Interviewer: How does the starting nanobody sit on its target, a MarR family transcriptional regulator from Neptuniibacter?

Target: MDQRLFFLLNMARHKVFHSVDAEAESRLGIPVTQVAALLFVAKQSGCLQKELGHALGLNKPAVSGLVGRMEKAGLIRKQQSAADGRGCNLFLDAKGEEVLPKIPTLLDELNSRLSEGFGQSELEVICRFLNTTISRF

Starting binder: QVQLVESGGGLVQVGGSLRLSCVVSGSTDDDYLLGWYRQAPGKRREMVADIIFEDLYVYAGSVKGRFTISRDNAKKTSYLQMNNVKPEDTGVYYCRLLPSIRYWGQGTQVTVSS

Here is the predicted structure of the unmutated complex.
Amino acid sequence: MDQRLFFLLNMARHKVFHSVDAEAESRLGIPVTQVAALLFVAKQSGCLQKELGHALGLNKPAVSGLVGRMEKAGLIRKQQSAADGRGCNLFLDAKGEEVLPKIPTLLDELNSRLSEGFGQSELEVICRFLNTTISRF
Amino acid sequence: QVQLVESGGGLVQVGGSLRLSCVVSGSTDDDYLLGWYRQAPGKRREMVADIIFEDLYVYAGSVKGRFTISRDNAKKTSYLQMNNVKPEDTGVYYCRLLPSIRYWGQGTQVTVSS
Repeated sequence: MDQRLFFLLNMARHKVFHSVDAEAESRLGIPVTQVAALLFVAKQSGCLQKELGHALGLNKPAVSGLVGRMEKAGLIRKQQSAADGRGCNLFLDAKGEEVLPKIPTLLDELNSRLSEGFGQSELEVICRFLNTTISRF
Repeated sequence: QVQLVESGGGLVQVGGSLRLSCVVSGSTDDDYLLGWYRQAPGKRREMVADIIFEDLYVYAGSVKGRFTISRDNAKKTSYLQMNNVKPEDTGVYYCRLLPSIRYWGQGTQVTVSS
């Protein structure tokens, strides 16, 4: 494997997300993209669809399709904004409220797998590298 | 070294209230993320209240609307406010340090009597 950090980051992201998607489907019955959206809506209750799209890096057709599928699955609901009528606010729906409490265990298991074999000081360096990268680009 | 000490458990009547505390010691970080878990007799430990992304509180469905997690960063303390308790809430309550270290406290017993 080429050890240039860009190639390593890209391959690591690919492998991790592939594994997480399989775990999310198996344990939660939804793909990892919907887990991410659910977490954002839970954190930002009443957010606009465009805000969700921005947070996930999705264009308008992609986020519209995602929201539609999640609404149909009972994960989220739309509520038209009474204040200006321009958009819909997104909220958790009954299935989303049921799934949300199951997510922390999934995250813990993933983090345990990622951190296995590293000491605390090593993980601190790794976290600093990743956070610096996020801030720099 | 990091230590977690739970307190505030005891006997409480059905419909009553109880507040649990968890104090963190031995750390230099200013922002402690603590979750609460419980274990009923003969059952596995289960999540009661947890935190994702440092600011999203998540509750088990069985306690949502009745229990509230909070924290006081200056005191390095997490609180679990338990209202309208039910017999099913009986068990040992543990706090847990999130996310970088998987430390647990020794637990505090909560017994709900009718």

Designer: All structures and binding effects here are computed predictions, not laboratory measurements. Numbering runs sequentially along each chain, without an antibody scheme.

The binder leans on target helices mainly through CDR2. Its Ile52 lies against target Pro104 and Leu107, Phe53 against Leu39, Leu56 against Ala42, and Val58 against Leu100, Pro101 and Pro104. Binder Asp55, Lys64 and Arg96 form salt bridges with target Lys43, Glu97 and Asp108, respectively.

Interviewer: Would the binder mutations Asp50→Glu and Leu56→Glu compromise that hold?

Designer: Yes, the predicted hold weakens. Binder Asp50 rests on target Pro104, near the like-charged Asp108, and the mutant has no reliable pose. Extending that acid, or putting charge beside the target's nonpolar Ala42, could be responsible.

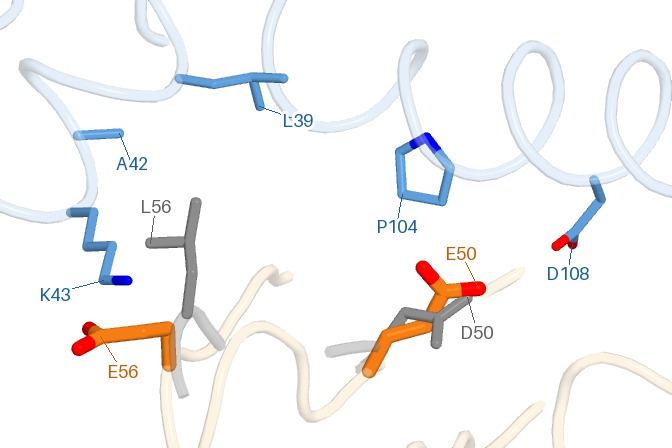
Asp50→Glu and Leu56→Glu overlaid on the earlier pose near target Ala42, Pro104 and Asp108, with old side chains gray, new ones orange and target residues blue. Only one of the repeated predictions is pictured each time, with dashes for its possible hydrogen bonds; the discussion ignores those that don't recur across predictions.

Interviewer: Is Ile52→Trp with Arg102→Ile expected to enhance or reduce affinity?

Designer: It is expected to reduce it. Binder Arg102, in CDR3, has no steady contact to lose, so tryptophan may be too bulky for isoleucine's place against target Pro104 and Leu107. With two mutations and an uncertain pose, that remains a guess.

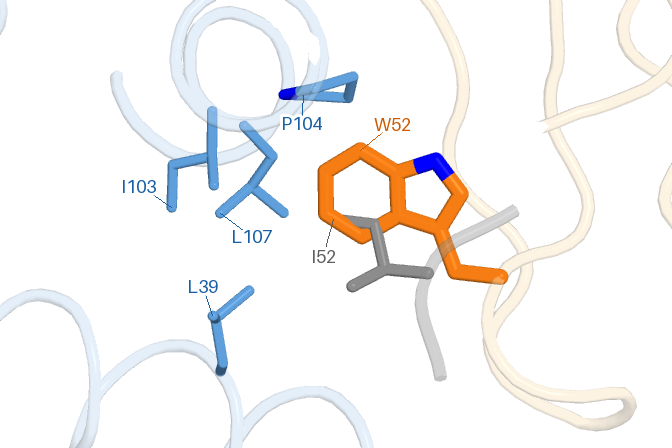
Ile52→Trp overlaid on the earlier pose near target Pro104 and Leu107.

Interviewer: Does the Phe53→Tyr, Asp55→Glu mutant bind worse than the current lead?

Designer: Yes, it is predicted to. The original residues meet target Leu39 and Lys43, but their replacements cannot be placed reliably. A hydroxyl may suit the greasy leucine poorly, or the longer acid may misalign the salt bridge.

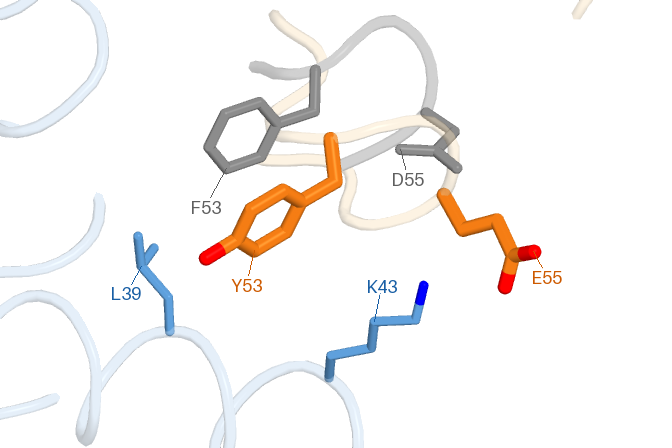
Phe53→Tyr and Asp55→Glu beside target Leu39 and Lys43.

Interviewer: Which binds more strongly, Leu56→Pro or the current lead?

Designer: The lead, as modelled. Leucine covers target Ala42, whereas the mutant finds no convincing pose. Proline has less reach and restricts the backbone, which might distort CDR2.

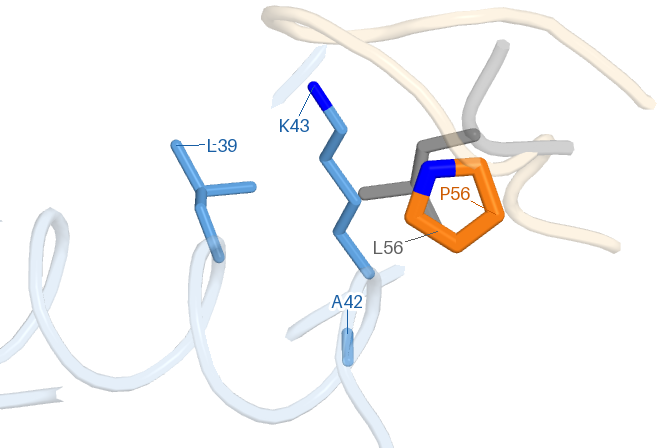
Leu56→Pro overlaid on the earlier pose near target Ala42.

Interviewer: Would Val58→Ala loosen the binder's grip?

Designer: Yes, a looser grip is predicted. Valine's branched side chain spans target Leu100, Pro101 and Pro104. The mutant's placement is uncertain, but a lone methyl probably covers too little of that nonpolar patch.

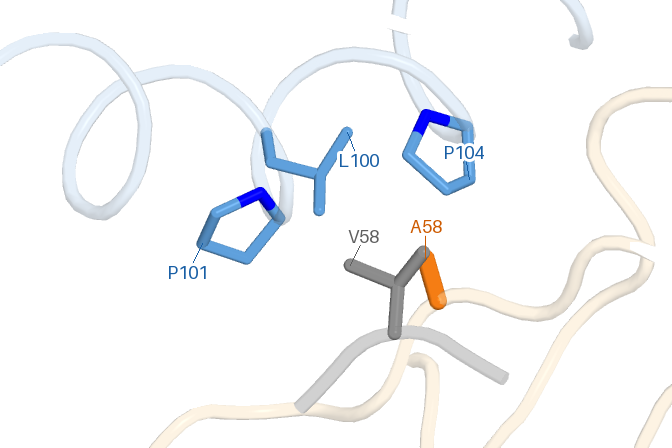
Val58→Ala beside target Leu100, Pro101 and Pro104.

Interviewer: Should Leu56→Tyr raise or lower affinity?

Designer: It is expected to lower it. No dependable pose shows tyrosine taking over leucine's contact with target Ala42. The site may prefer a moderate aliphatic side chain to a broad, rigid ring.

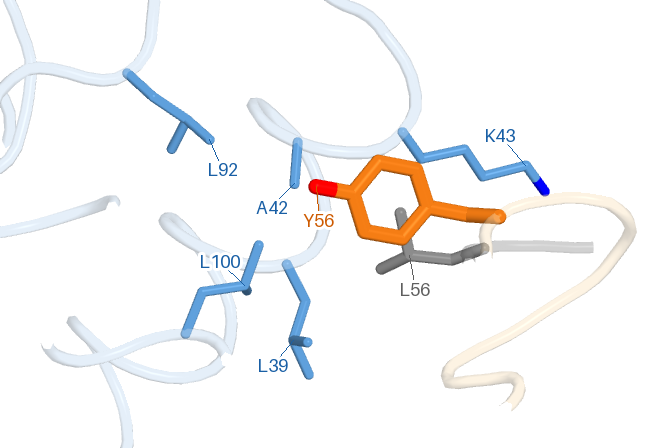
Leu56→Tyr near target Leu39, Ala42 and Lys43.

Interviewer: Is Phe53→Leu with Leu56→Ser worse than the current lead?

Designer: Yes, its computed binding is worse. Both side chains shrink, plausibly leaving target Leu39 and Ala42 less covered, and serine adds polarity. The pose is unresolved, and neither mutation can be blamed alone.

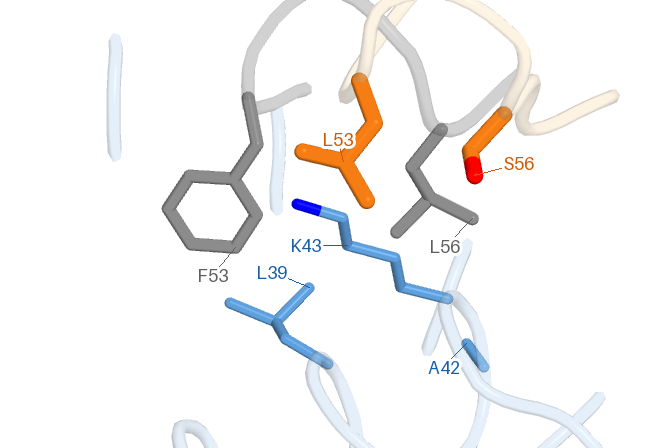
Phe53→Leu and Leu56→Ser overlaid on the earlier pose near target Leu39 and Ala42.

Interviewer: How does Ile52→Pro rank against the current lead?

Designer: The lead is predicted to bind more strongly. Its isoleucine reaches target Pro104 and Leu107, while the mutant has no trustworthy placement. Proline may sacrifice that reach or bend the loop.

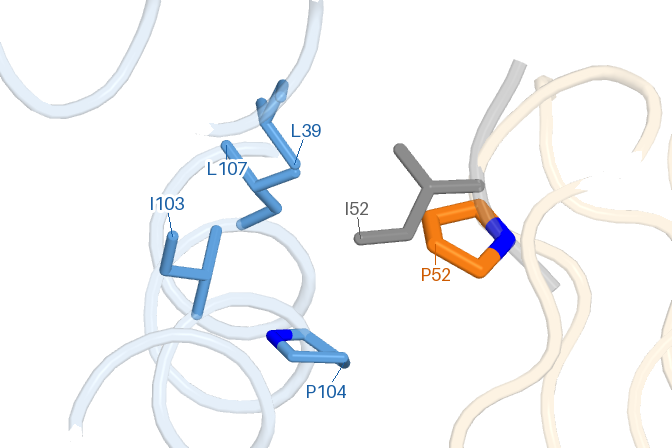
Ile52→Pro near target Pro104 and Leu107.

Interviewer: Would Leu33→Asn with Val58→Ile compromise the hold?

Designer: Unlikely; the predicted hold stays about the same. Binder position 33, in CDR1, makes no steady contact either way. Ile58 stays on target Leu100 and Pro104 but leaves Pro101. Elsewhere, binder Pro99 and Tyr103 gain hydrogen bonds to target Asn111 and Gln120, while binder Ile52 loses its packing. These shifts may cancel, and the starting design remains the lead.

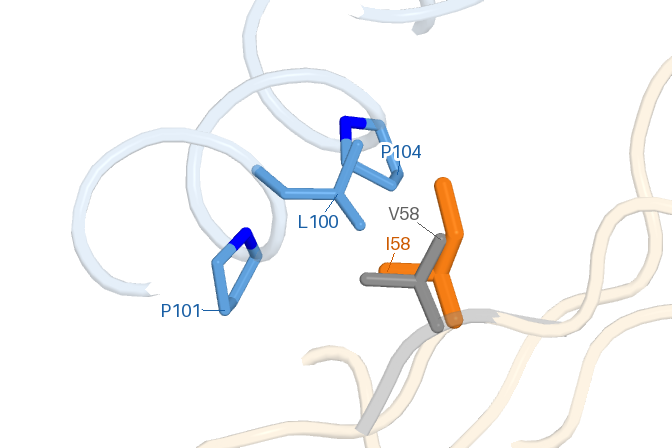
Val58→Ile beside target Leu100, Pro101 and Pro104.

Interviewer: Is Asp55→Tyr expected to enhance or reduce affinity?

Designer: A reduction is expected. Aspartate pairs with target Lys43, and neutral tyrosine cannot reproduce that salt bridge. Lost charge pairing is a plausible cause, though the mutant's pose is uncertain.

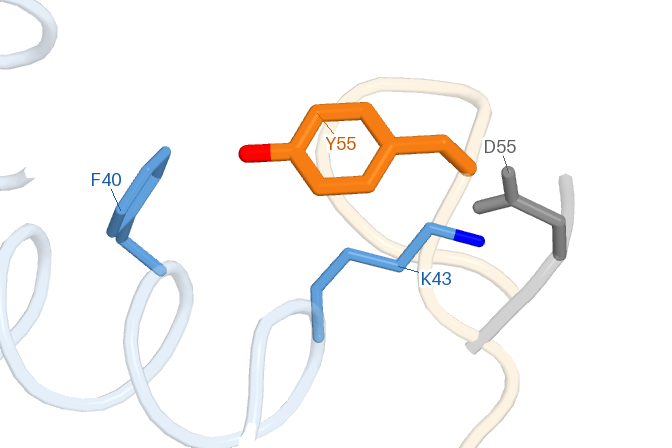
Asp55→Tyr beside target Phe40 and Lys43.

Interviewer: Does Ile52→Thr bind worse than the current lead?

Designer: Yes, in the prediction. Threonine keeps isoleucine's branching but is shorter and polar, probably a poor match for target Pro104 and Leu107. No clear pose emerges to confirm that.

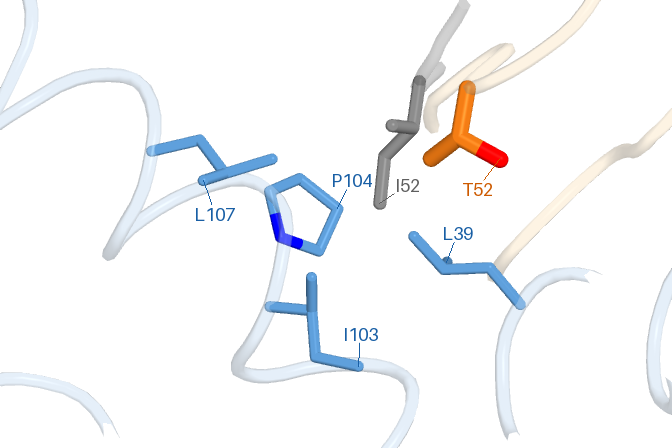
Ile52→Thr near target Pro104 and Leu107.

Interviewer: Rank Ile52→Met with Ser100→Phe against the current lead. Which is stronger?

Designer: The mutant is predicted to be far stronger and becomes the lead. Flexible Met52 keeps target Pro104 and trades Leu107 for Leu39. In the binder's CDR3, Ser100 has no steady partner, whereas Phe100 nestles against target Gln120, Leu123 and Glu124. The ring plausibly adds a second anchor by covering the leucine and its polar neighbors' carbon stems, but either mutation could contribute.

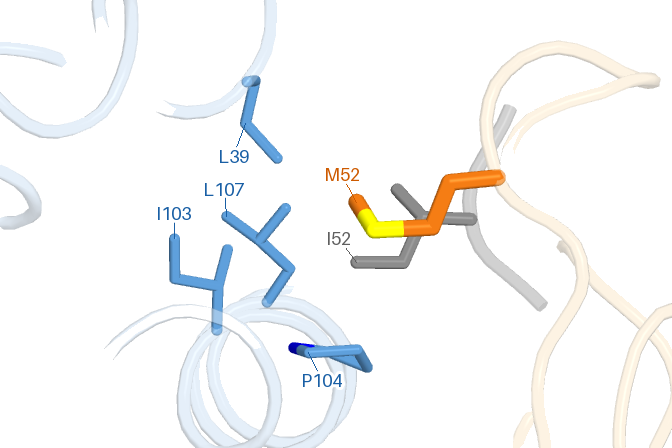
Ile52→Met near target Leu39, Pro104 and Leu107.

Interviewer: Would Arg96→Ser with Phe100→Val weaken this lead's hold?

Designer: Yes, weakening is predicted. Serine forfeits the CDR3 salt bridge to target Asp108, and binder Tyr37 loses its hydrogen bond there, although binder Arg102 picks up the charge pairing. Val100 keeps target Leu123, adds Cys127 and bonds through its backbone to Asn111, but gives up Gln120 and Glu124. The new contacts apparently fail to compensate.

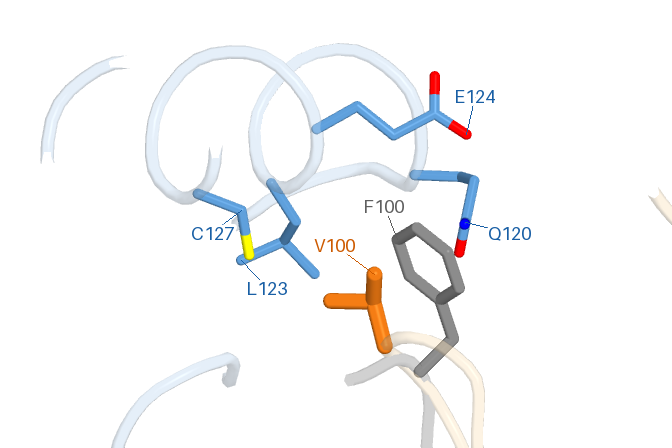
Phe100→Val near target Gln120, Leu123, Glu124 and Cys127.

Interviewer: Should Glu54→Gly raise or lower affinity?

Designer: It is expected to raise it, so it joins the lead. Neither residue at this CDR2 position steadily touches the target, though binder Arg102 now settles against target Ser112 and Glu116. Glycine might ease the loop's turn, but local contacts don't explain the gain.

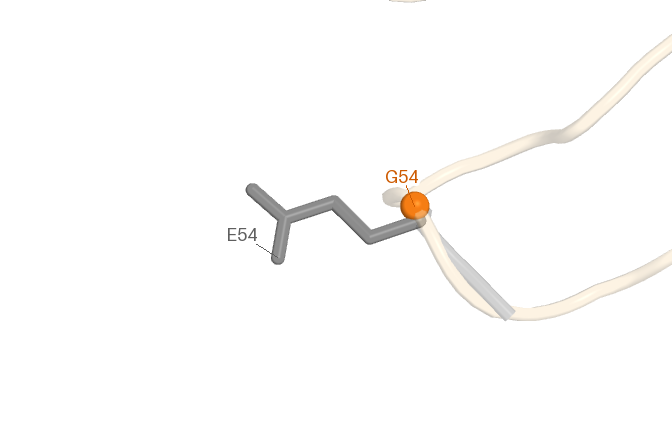
Glu54→Gly, with no target residue near enough to draw.

Interviewer: Is Ile101→Arg worse at binding than the current lead?

Designer: Yes, far worse by prediction. This CDR3 isoleucine fits against target Asp108, Asn111 and Ser112, while arginine only grazes Asn111. Binder Tyr37 also loses its bond to target Asp108, and binder Arg102 leaves target Glu116. Despite the nearby acid, compact shape seems more useful here than positive charge.

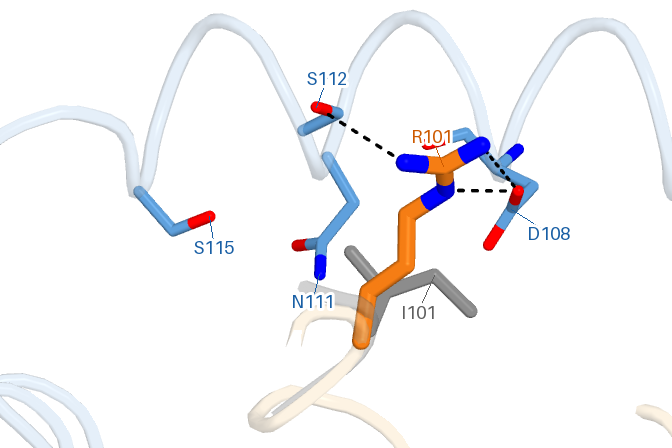
Ile101→Arg near target Asp108, Asn111 and Ser112.

Interviewer: Which binds more strongly, Pro99→Tyr or the current lead?

Designer: The lead, by a wide predicted margin. This CDR3 proline touches target Cys127 and makes a backbone hydrogen bond to Asn111; tyrosine merely brushes Asn111. Binder Met47, Phe100 and Arg102 lose some packing too, suggesting that proline holds the loop in a shape that seats the wider interface.

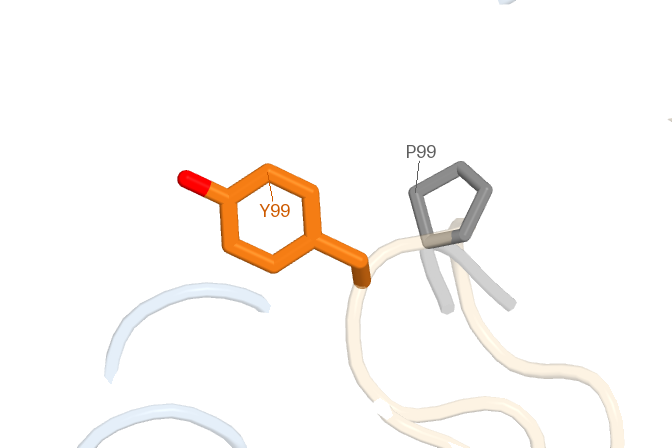
Pro99→Tyr, with the earlier binder overlaid on the new pose and no target residue near enough to draw.

Interviewer: Would Val58→Pro with Tyr103→Ile compromise the hold?

Designer: Yes, severely, according to the prediction. Binder Val58 covers target Leu100, Pro101 and Pro104, while Tyr103 in CDR3 hydrogen-bonds to the target backbone at Phe118 and Gln120. The mutant has no credible pose. Proline could distort CDR2, and isoleucine lacks tyrosine's hydroxyl, but their effects cannot be separated.

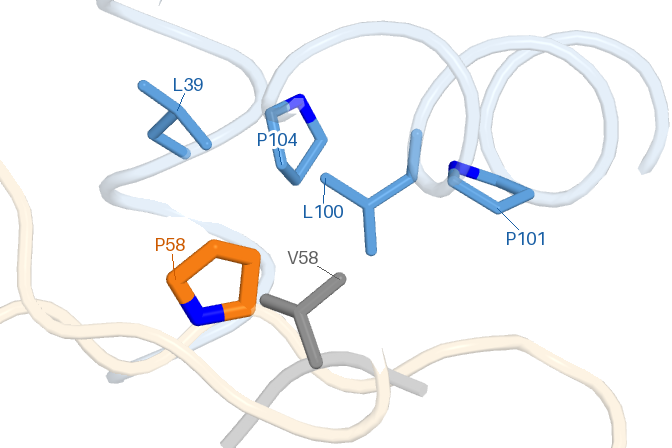
Val58→Pro near target Leu100, Pro101 and Pro104.

Interviewer: Which design comes out best overall?

Designer: The one carrying Ile52→Met, Glu54→Gly and Ser100→Phe. It is predicted to bind far better than the start, with moderate confidence in its interface.

Its sequence is: QVQLVESGGGLVQVGGSLRLSCVVSGSTDDDYLLGWYRQAPGKRREMVADIMFGDLYVYAGSVKGRFTISRDNAKKTSYLQMNNVKPEDTGVYYCRLLPFIRYWGQGTQVTVSS

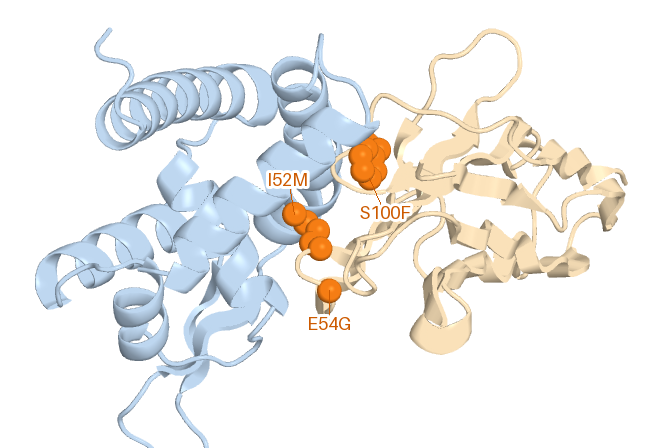
The whole complex, with the target pale blue, the binder pale orange and side chains that differ from the start as orange spheres.

Interviewer: What does this target want from a binder?

Designer: The predictions favor two gripping regions. In CDR2, nonpolar Met52, Phe53, Leu56 and Val58 cover the target patch around Leu39, Ala42 and Pro104, with glycine at binder position 54 and possibly room for isoleucine at 58. Binder Asp55 and Lys64 supply opposite charges to target Lys43 and Glu97.

In CDR3, they favor rigid Pro99, aromatic Phe100 and compact Ile101 against the target surface from Asp108 to Cys127. Binder Arg102, Tyr103 and framework Tyr37 add hydrogen bonds.

They disfavor proline or threonine at binder position 52, tyrosine at 55, proline or tyrosine at 56 and alanine at 58, and they weigh heavily against tyrosine at 99 or arginine at 101.